Interviewer: The target is a bacterial Barstar family protein: MYVLPEGLARVPDFFRAIKSGLPLDPPLTGDRNWDALADSLWEGLNALEDGRIAIVWPQVHVGADAELATAVDVLDQVAGLLADPDATVGRPKVVHVILT

The starting binder is a nanobody, numbered sequentially: QVQLVESGGGLVQAGGSLRLSCAASRRDFNNYIMAWFRQAPGKEREFVAKIFNPAWGGTYGDSVKGRFTISRDNAEYLVYLQMDSLKPEDTAVYYCAAVLGFGRLIEPEDYDYWGQGTQVTVSS

The two are predicted to dock like this:
Amino acid sequence: MYVLPEGLARVPDFFRAIKSGLPLDPPLTGDRNWDALADSLWEGLNALEDGRIAIVWPQVHVGADAELATAVDVLDQVAGLLADPDATVGRPKVVHVILT
Amino acid sequence: QVQLVESGGGLVQAGGSLRLSCAASRRDFNNYIMAWFRQAPGKEREFVAKIFNPAWGGTYGDSVKGRFTISRDNAEYLVYLQMDSLKPEDTAVYYCAAVLGFGRLIEPEDYDYWGQGTQVTVSS
Repeated sequence: MYVLPEGLARVPDFFRAIKSGLPLDPPLTGDRNWDALADSLWEGLNALEDGRIAIVWPQVHVGADAELATAVDVLDQVAGLLADPDATVGRPKVVHVILT
Repeated sequence: QVQLVESGGGLVQAGGSLRLSCAASRRDFNNYIMAWFRQAPGKEREFVAKIFNPAWGGTYGDSVKGRFTISRDNAEYLVYLQMDSLKPEDTAVYYCAAVLGFGRLIEPEDYDYWGQGTQVTVSS
């Protein structure tokens, strides 16, 4: 289970949190690169032994920064395709993205 | 399966611009990573650019960064490569490619579907 800090309200704070809090492979070297986040998170989650994973993002303030909707979208799309046997070459995973 | 057809190649002078198009045949086009590769004579295929969600931006090879722009129109099943400030070393056959999933995806082996290519020639 991966838990992000509560109440992330700004994109720079989000990127700071995910660089240490999520399984990224390779580690991200920049900020605000959504494509790179999707790619690194995909590789990091695929490398895990676990077939069931949760990413918890408490007290999401999407309305405070419209770009945080993009962050949620990235997490959702990666999680969704990880469940697809074609996208994972027969090794799908169940990844839950939980916003509380 | 996915069929990909490139168009828009041709002869252009150095410093010029050209826009390539790639038409895809699948209704679930939106789920695919779309990419451009190129192959110059006697060289291996080289990654040019890839895109998933236009809102996320694209990823570019170092040799084209700042000069080329990848985009996509999901309603029309089209991918574009806008090539500006063209150089003679951009001369190559340009290929459209597609795959499901994410990752680095910079090697030709990472992609499942390929177009037949369109020739771009940049004269000095």

How does it sit?

Designer: It lies against a mostly helical, acidic surface. In the binder's CDR2, Lys50 forms a salt bridge with target Asp39, and Trp56 covers target Trp34, Ala38 and Val74. From CDR3, Phe102 nestles among target Ala38, Trp42, Gln77, Val78 and Leu81. All structures and binding outcomes here are computed, not measured. Each variant is compared with the template, the best design so far.

Interviewer: What does L100R/F102V do?

Designer: Binder Leu100 rests against target Asp86 and Ala87, and Phe102 fills that largely hydrophobic patch. The variant is predicted to bind far more weakly, with no reliable pose. Valine may be too small, but either substitution could be responsible.

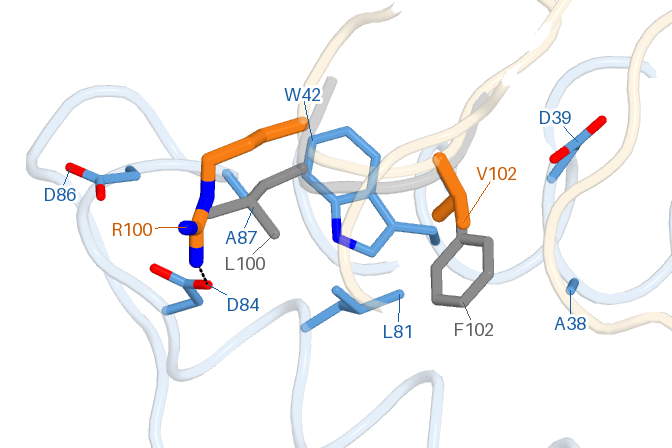
L100R/F102V near target Trp42 and Asp86, with old side chains gray, new ones orange and target residues blue. These views use one predicted model apiece and draw its polar contacts as dashes; the text follows the consensus of the predictions, so the two can differ.

Interviewer: And T59V/L100H?

Designer: Binder Thr59 hydrogen-bonds to target Asp35, while Leu100 meets Asp86 and Ala87. This is a large predicted loss, and the placement becomes uncertain. Valine lacks threonine's hydroxyl and histidine is more polar than leucine, but their effects cannot be separated.

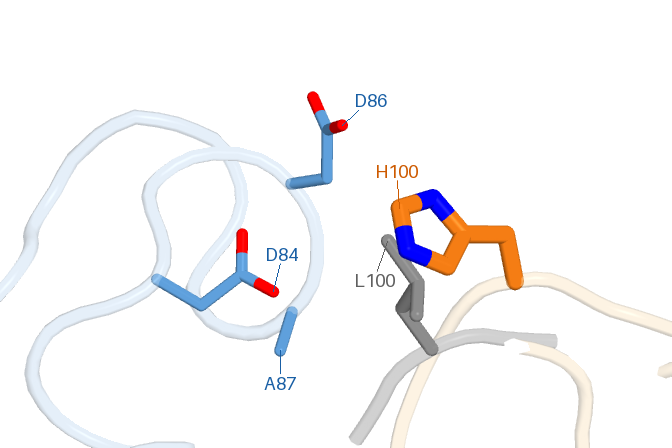
L100H beside target Asp84, Asp86 and Ala87.

Interviewer: What about A55R?

Designer: Binder Ala55 only grazes target Trp34. The variant is expected to be a much weaker binder. No dependable pose emerges; perhaps this spot has no room for arginine, however acidic the target.

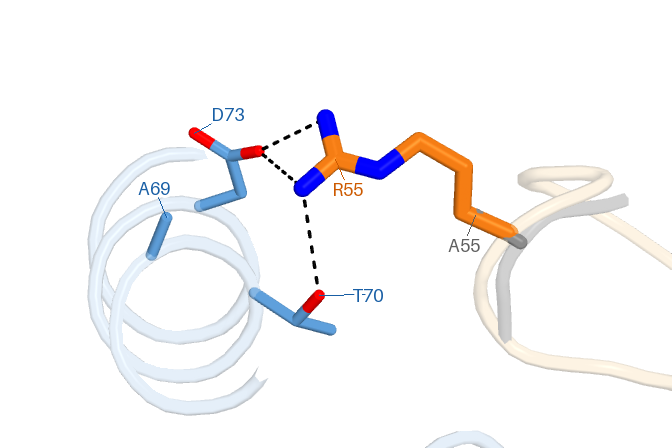
A55R near target Ala69, Thr70 and Asp73.

Interviewer: How does W56L fare?

Designer: Binder Trp56 contacts target Trp34, Ala38, Val74 and Gln77, and hydrogen-bonds to Asp73. Predicted binding falls sharply, leaving no trustworthy pose. Leucine is hydrophobic too, but probably cannot replace the broad indole ring.

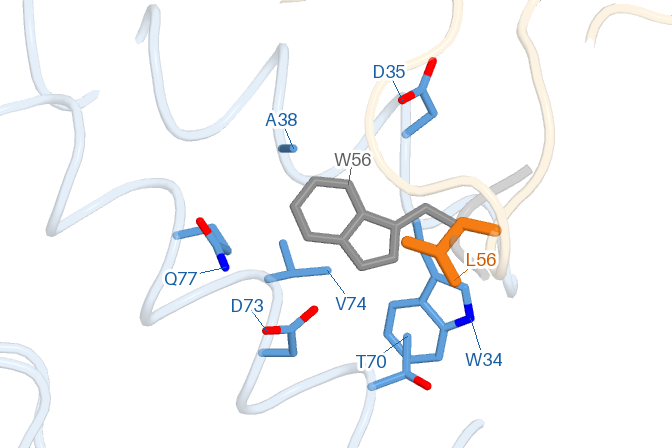
W56L laid onto the template's pose, by target Trp34, Ala38 and Asp73.

Interviewer: And N53I?

Designer: Binder Asn53 hydrogen-bonds to target Asp73. With isoleucine, the nanobody is predicted to bind much more weakly and has no clear placement. A branched, nonpolar side chain may suit this polar spot poorly.

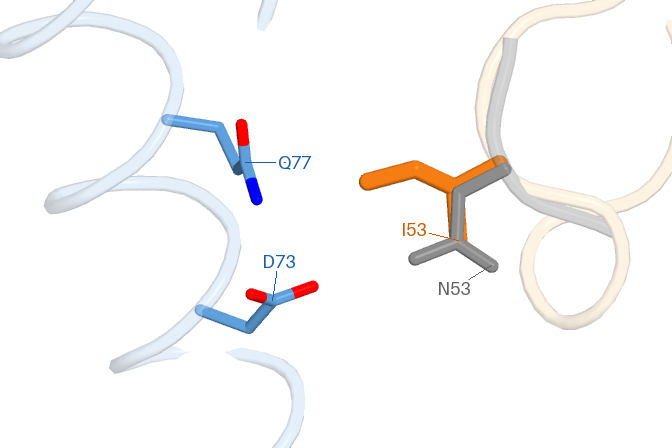
N53I laid onto the template's pose, near target Asp73 and Gln77.

Interviewer: What happens with G57N/F102W?

Designer: Binder Gly57 brushes target Asp35, and Phe102 sits against Trp42 and its neighbours. The pair brings a large predicted loss, without a convincing pose. Tryptophan might crowd the patch, though this variant alone cannot assign blame.

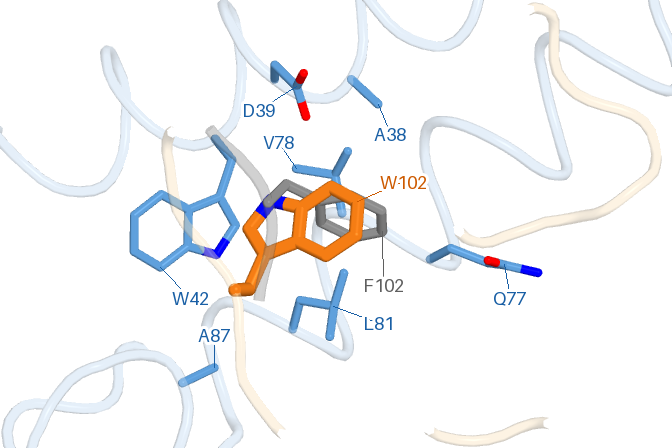
F102W among target Ala38, Trp42, Val78 and Leu81.

Interviewer: And F102I/R104Q?

Designer: Binder Phe102 occupies the Trp42 patch, while Arg104 lightly contacts target Asp39 and Glu43. A much weaker binder is expected, its pose unresolved. Losing the aromatic ring could matter, as could losing positive charge near those acids.

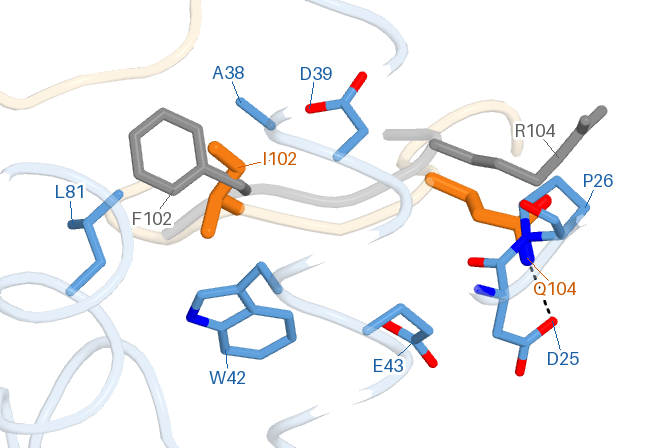
F102I/R104Q near target Asp39, Trp42 and Glu43.

Interviewer: What about N31G/F102Y?

Designer: Binder Asn31, in CDR1, just reaches target Leu81, which Phe102 also contacts. The predicted loss is again large, with no settled pose. Tyrosine's hydroxyl may be unwelcome among nonpolar residues, or glycine may loosen CDR1.

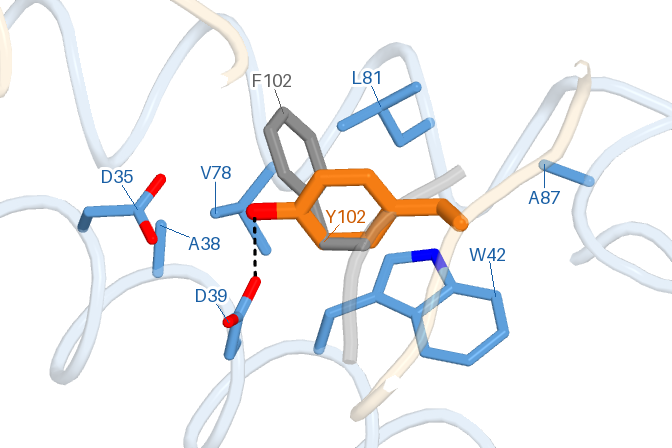
F102Y among target Ala38, Trp42, Val78 and Leu81.

Interviewer: What does G57N do alone?

Designer: Binder Gly57 has only its faint contact with target Asp35. This variant is predicted to bind more tightly and becomes the template. Asn57 hydrogen-bonds to the backbone of target Trp34, and the backbones of binder residues 57 and 58 bond to Asp35. Binder Phe52 also reaches Leu81, and Trp56 shifts from Asp73 toward Asp35. The new bonds apparently outweigh those lost from Trp56 and Thr59. This also points to Trp102 as the problem in G57N/F102W.

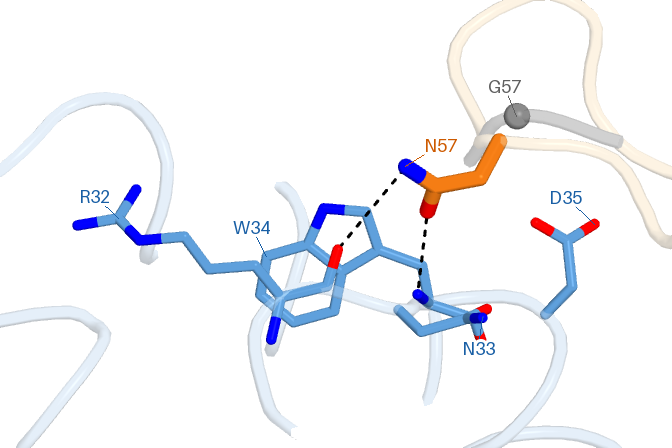
G57N beside target Asn33, Trp34 and Asp35.

Interviewer: And N53D/L100K?

Designer: Binder Asn53 bonds to target Asp73, and Leu100 leans on Asp86 and Ala87. The result is a predicted gain, so both substitutions join the template. Lys100 forms a salt bridge with target Asp84 and keeps the Ala87 contact, while Asp53 sits close to the like-charged Asp73. The bridge plausibly offsets that repulsion, but neither substitution is isolated.

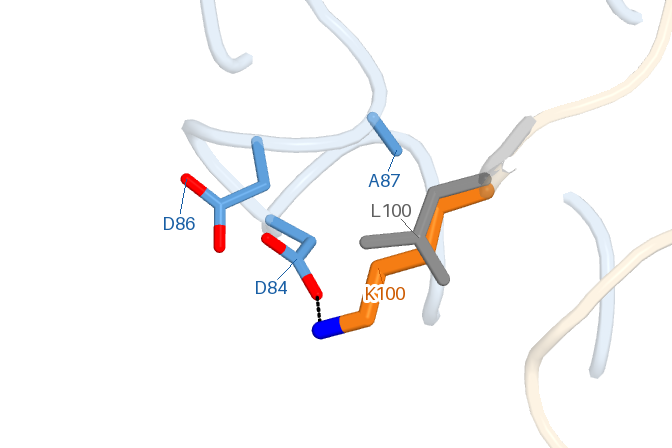
L100K beside target Asp84, Asp86 and Ala87.

Interviewer: How about G58H?

Designer: Binder Gly58 bonds to target Asp35 through its backbone. The variant is expected to be a weaker binder. His58 only skims Asp35, and Asn57 loses its backbone bond there too, despite new contacts with target Arg32 and Asn33 and a restored bond from Trp56 to Asp73. A side chain here probably disturbs the loop's close approach.

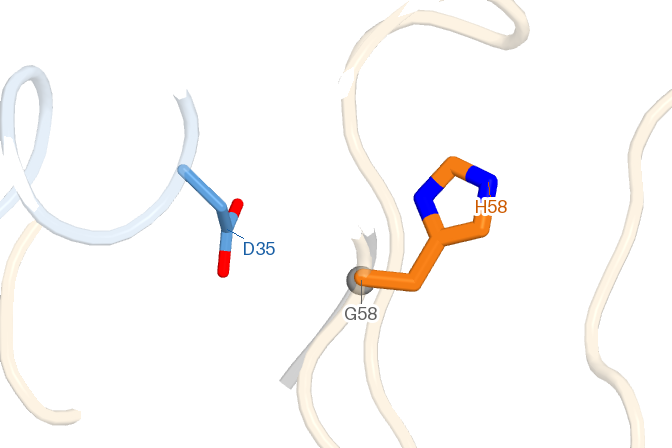
G58H next to target Asp35.

Interviewer: And K50L?

Designer: Binder Lys50 makes the salt bridge with target Asp39. Far weaker binding is predicted, and no credible pose remains. Leucine presumably leaves that carboxylate without its charged partner.

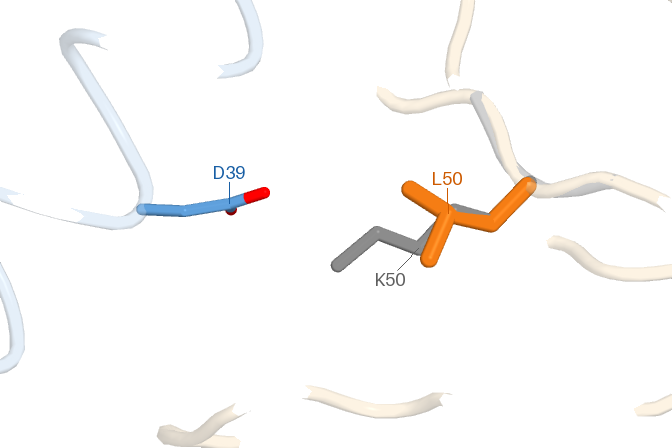
K50L laid onto the template's pose, facing target Asp39.

Interviewer: What does K100R do?

Designer: Binder Lys100 pairs with target Asp84 and touches Ala87. The swap gives a large predicted loss. Arg100 keeps the salt bridge but loses Ala87, while Asn57 picks up target Asn33. The bulkier guanidinium may fit less well, though the contacts hardly explain so big a drop.

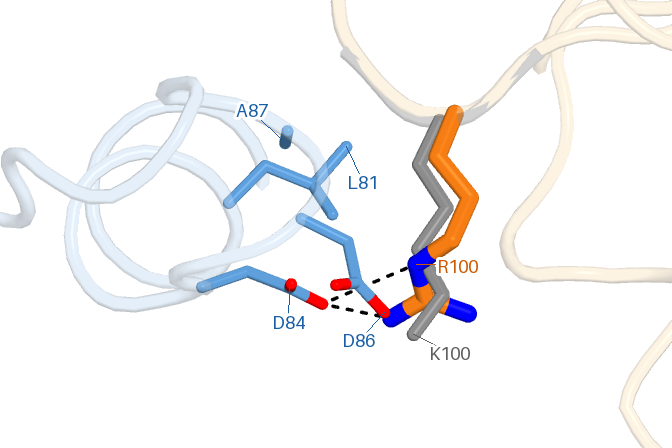
K100R near target Asp84, Asp86 and Ala87.

Interviewer: And N57A/G101S?

Designer: Binder Asn57 bonds to target Trp34 and Asp35, while Gly101 has glancing contacts with Trp42, Leu81 and Ala87. This variant is predicted to bind far more weakly, its position in doubt. Alanine cannot make the side-chain bond and serine may crowd CDR3; either could contribute.

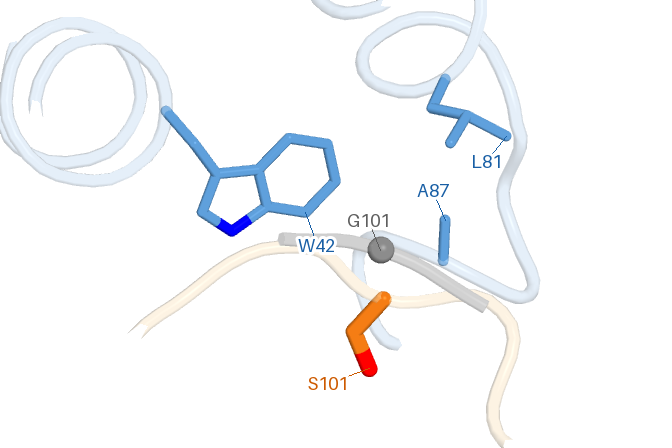
G101S laid onto the template's pose, near target Trp42, Leu81 and Ala87.

Interviewer: What about G58A?

Designer: Binder Gly58 supplies its backbone bond to target Asp35. Alanine gives a predicted loss. As with histidine, residues 57 and 58 both lose their backbone bonds to Asp35, and Trp56 turns back toward Asp73. Even a methyl group seems too much, suggesting a need for glycine's small size or backbone freedom.

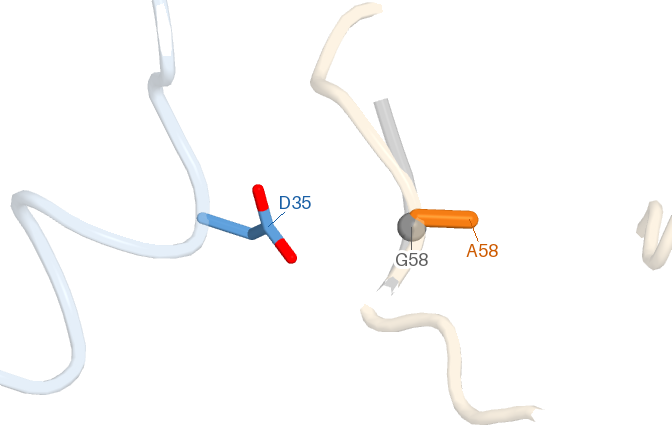
G58A next to target Asp35.

Interviewer: And N57G?

Designer: Binder Asn57 holds the Trp34 backbone and Asp35 of the target. The reversion is expected to bind more weakly. Gly57 makes only marginal contact, Gly58 loses its bond, and the original bonds from Trp56 and Thr59 return. That supports asparagine as the organizer of this loop's contacts.

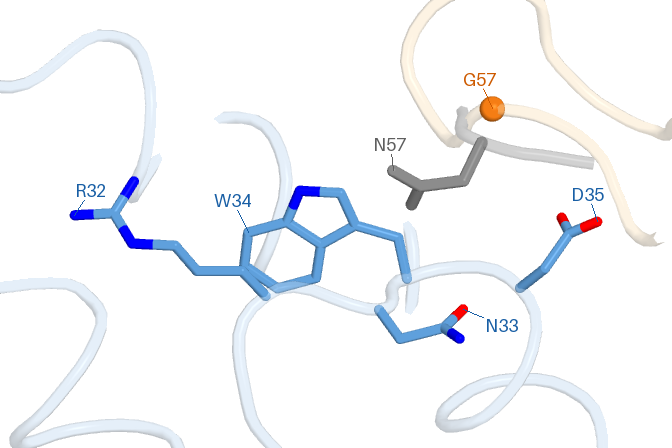
N57G beside target Asn33, Trp34 and Asp35.

Interviewer: Which design comes out best?

Designer: The one carrying N53D/G57N/L100K: QVQLVESGGGLVQAGGSLRLSCAASRRDFNNYIMAWFRQAPGKEREFVAKIFDPAWNGTYGDSVKGRFTISRDNAEYLVYLQMDSLKPEDTAVYYCAAVKGFGRLIEPEDYDYWGQGTQVTVSS

It is predicted to bind far more tightly than the starting design, with moderate confidence in the modelled interface.

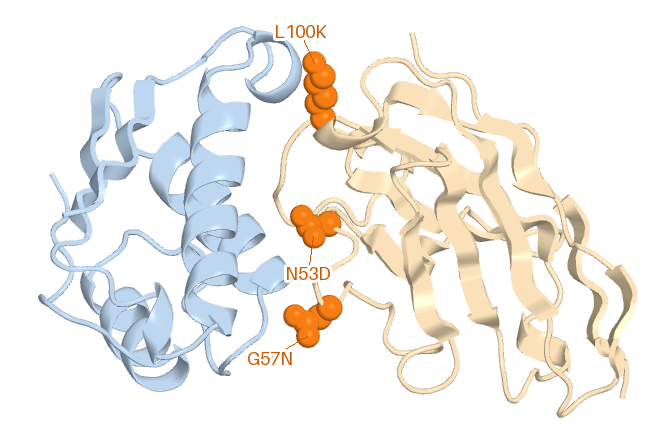
The final complex, with the target pale blue, the binder pale orange and side chains that differ from the start as orange spheres.

Interviewer: What does this target want from a binder?

Designer: The predictions favor aromatic cover for its hydrophobic surface: binder Trp56 over target Trp34, Ala38 and Val74, and Phe102 against Trp42, Val78 and Leu81. Every variant replacing Phe102 fares poorly, though always with another substitution present. They also favor binder Lys50 facing target Asp39 and Lys100 facing Asp84, with Asn57 and Gly58 hydrogen-bonding to the Trp34 and Asp35 region. Position 53 appears to suit a small polar residue, although aspartate's own benefit is unproven.

They disfavor leucine at binder positions 50 and 56, isoleucine at 53, a side chain at 58, and arginine at 55 or 100. Even on this acidic surface, positive charge seems to help only where its shape fits.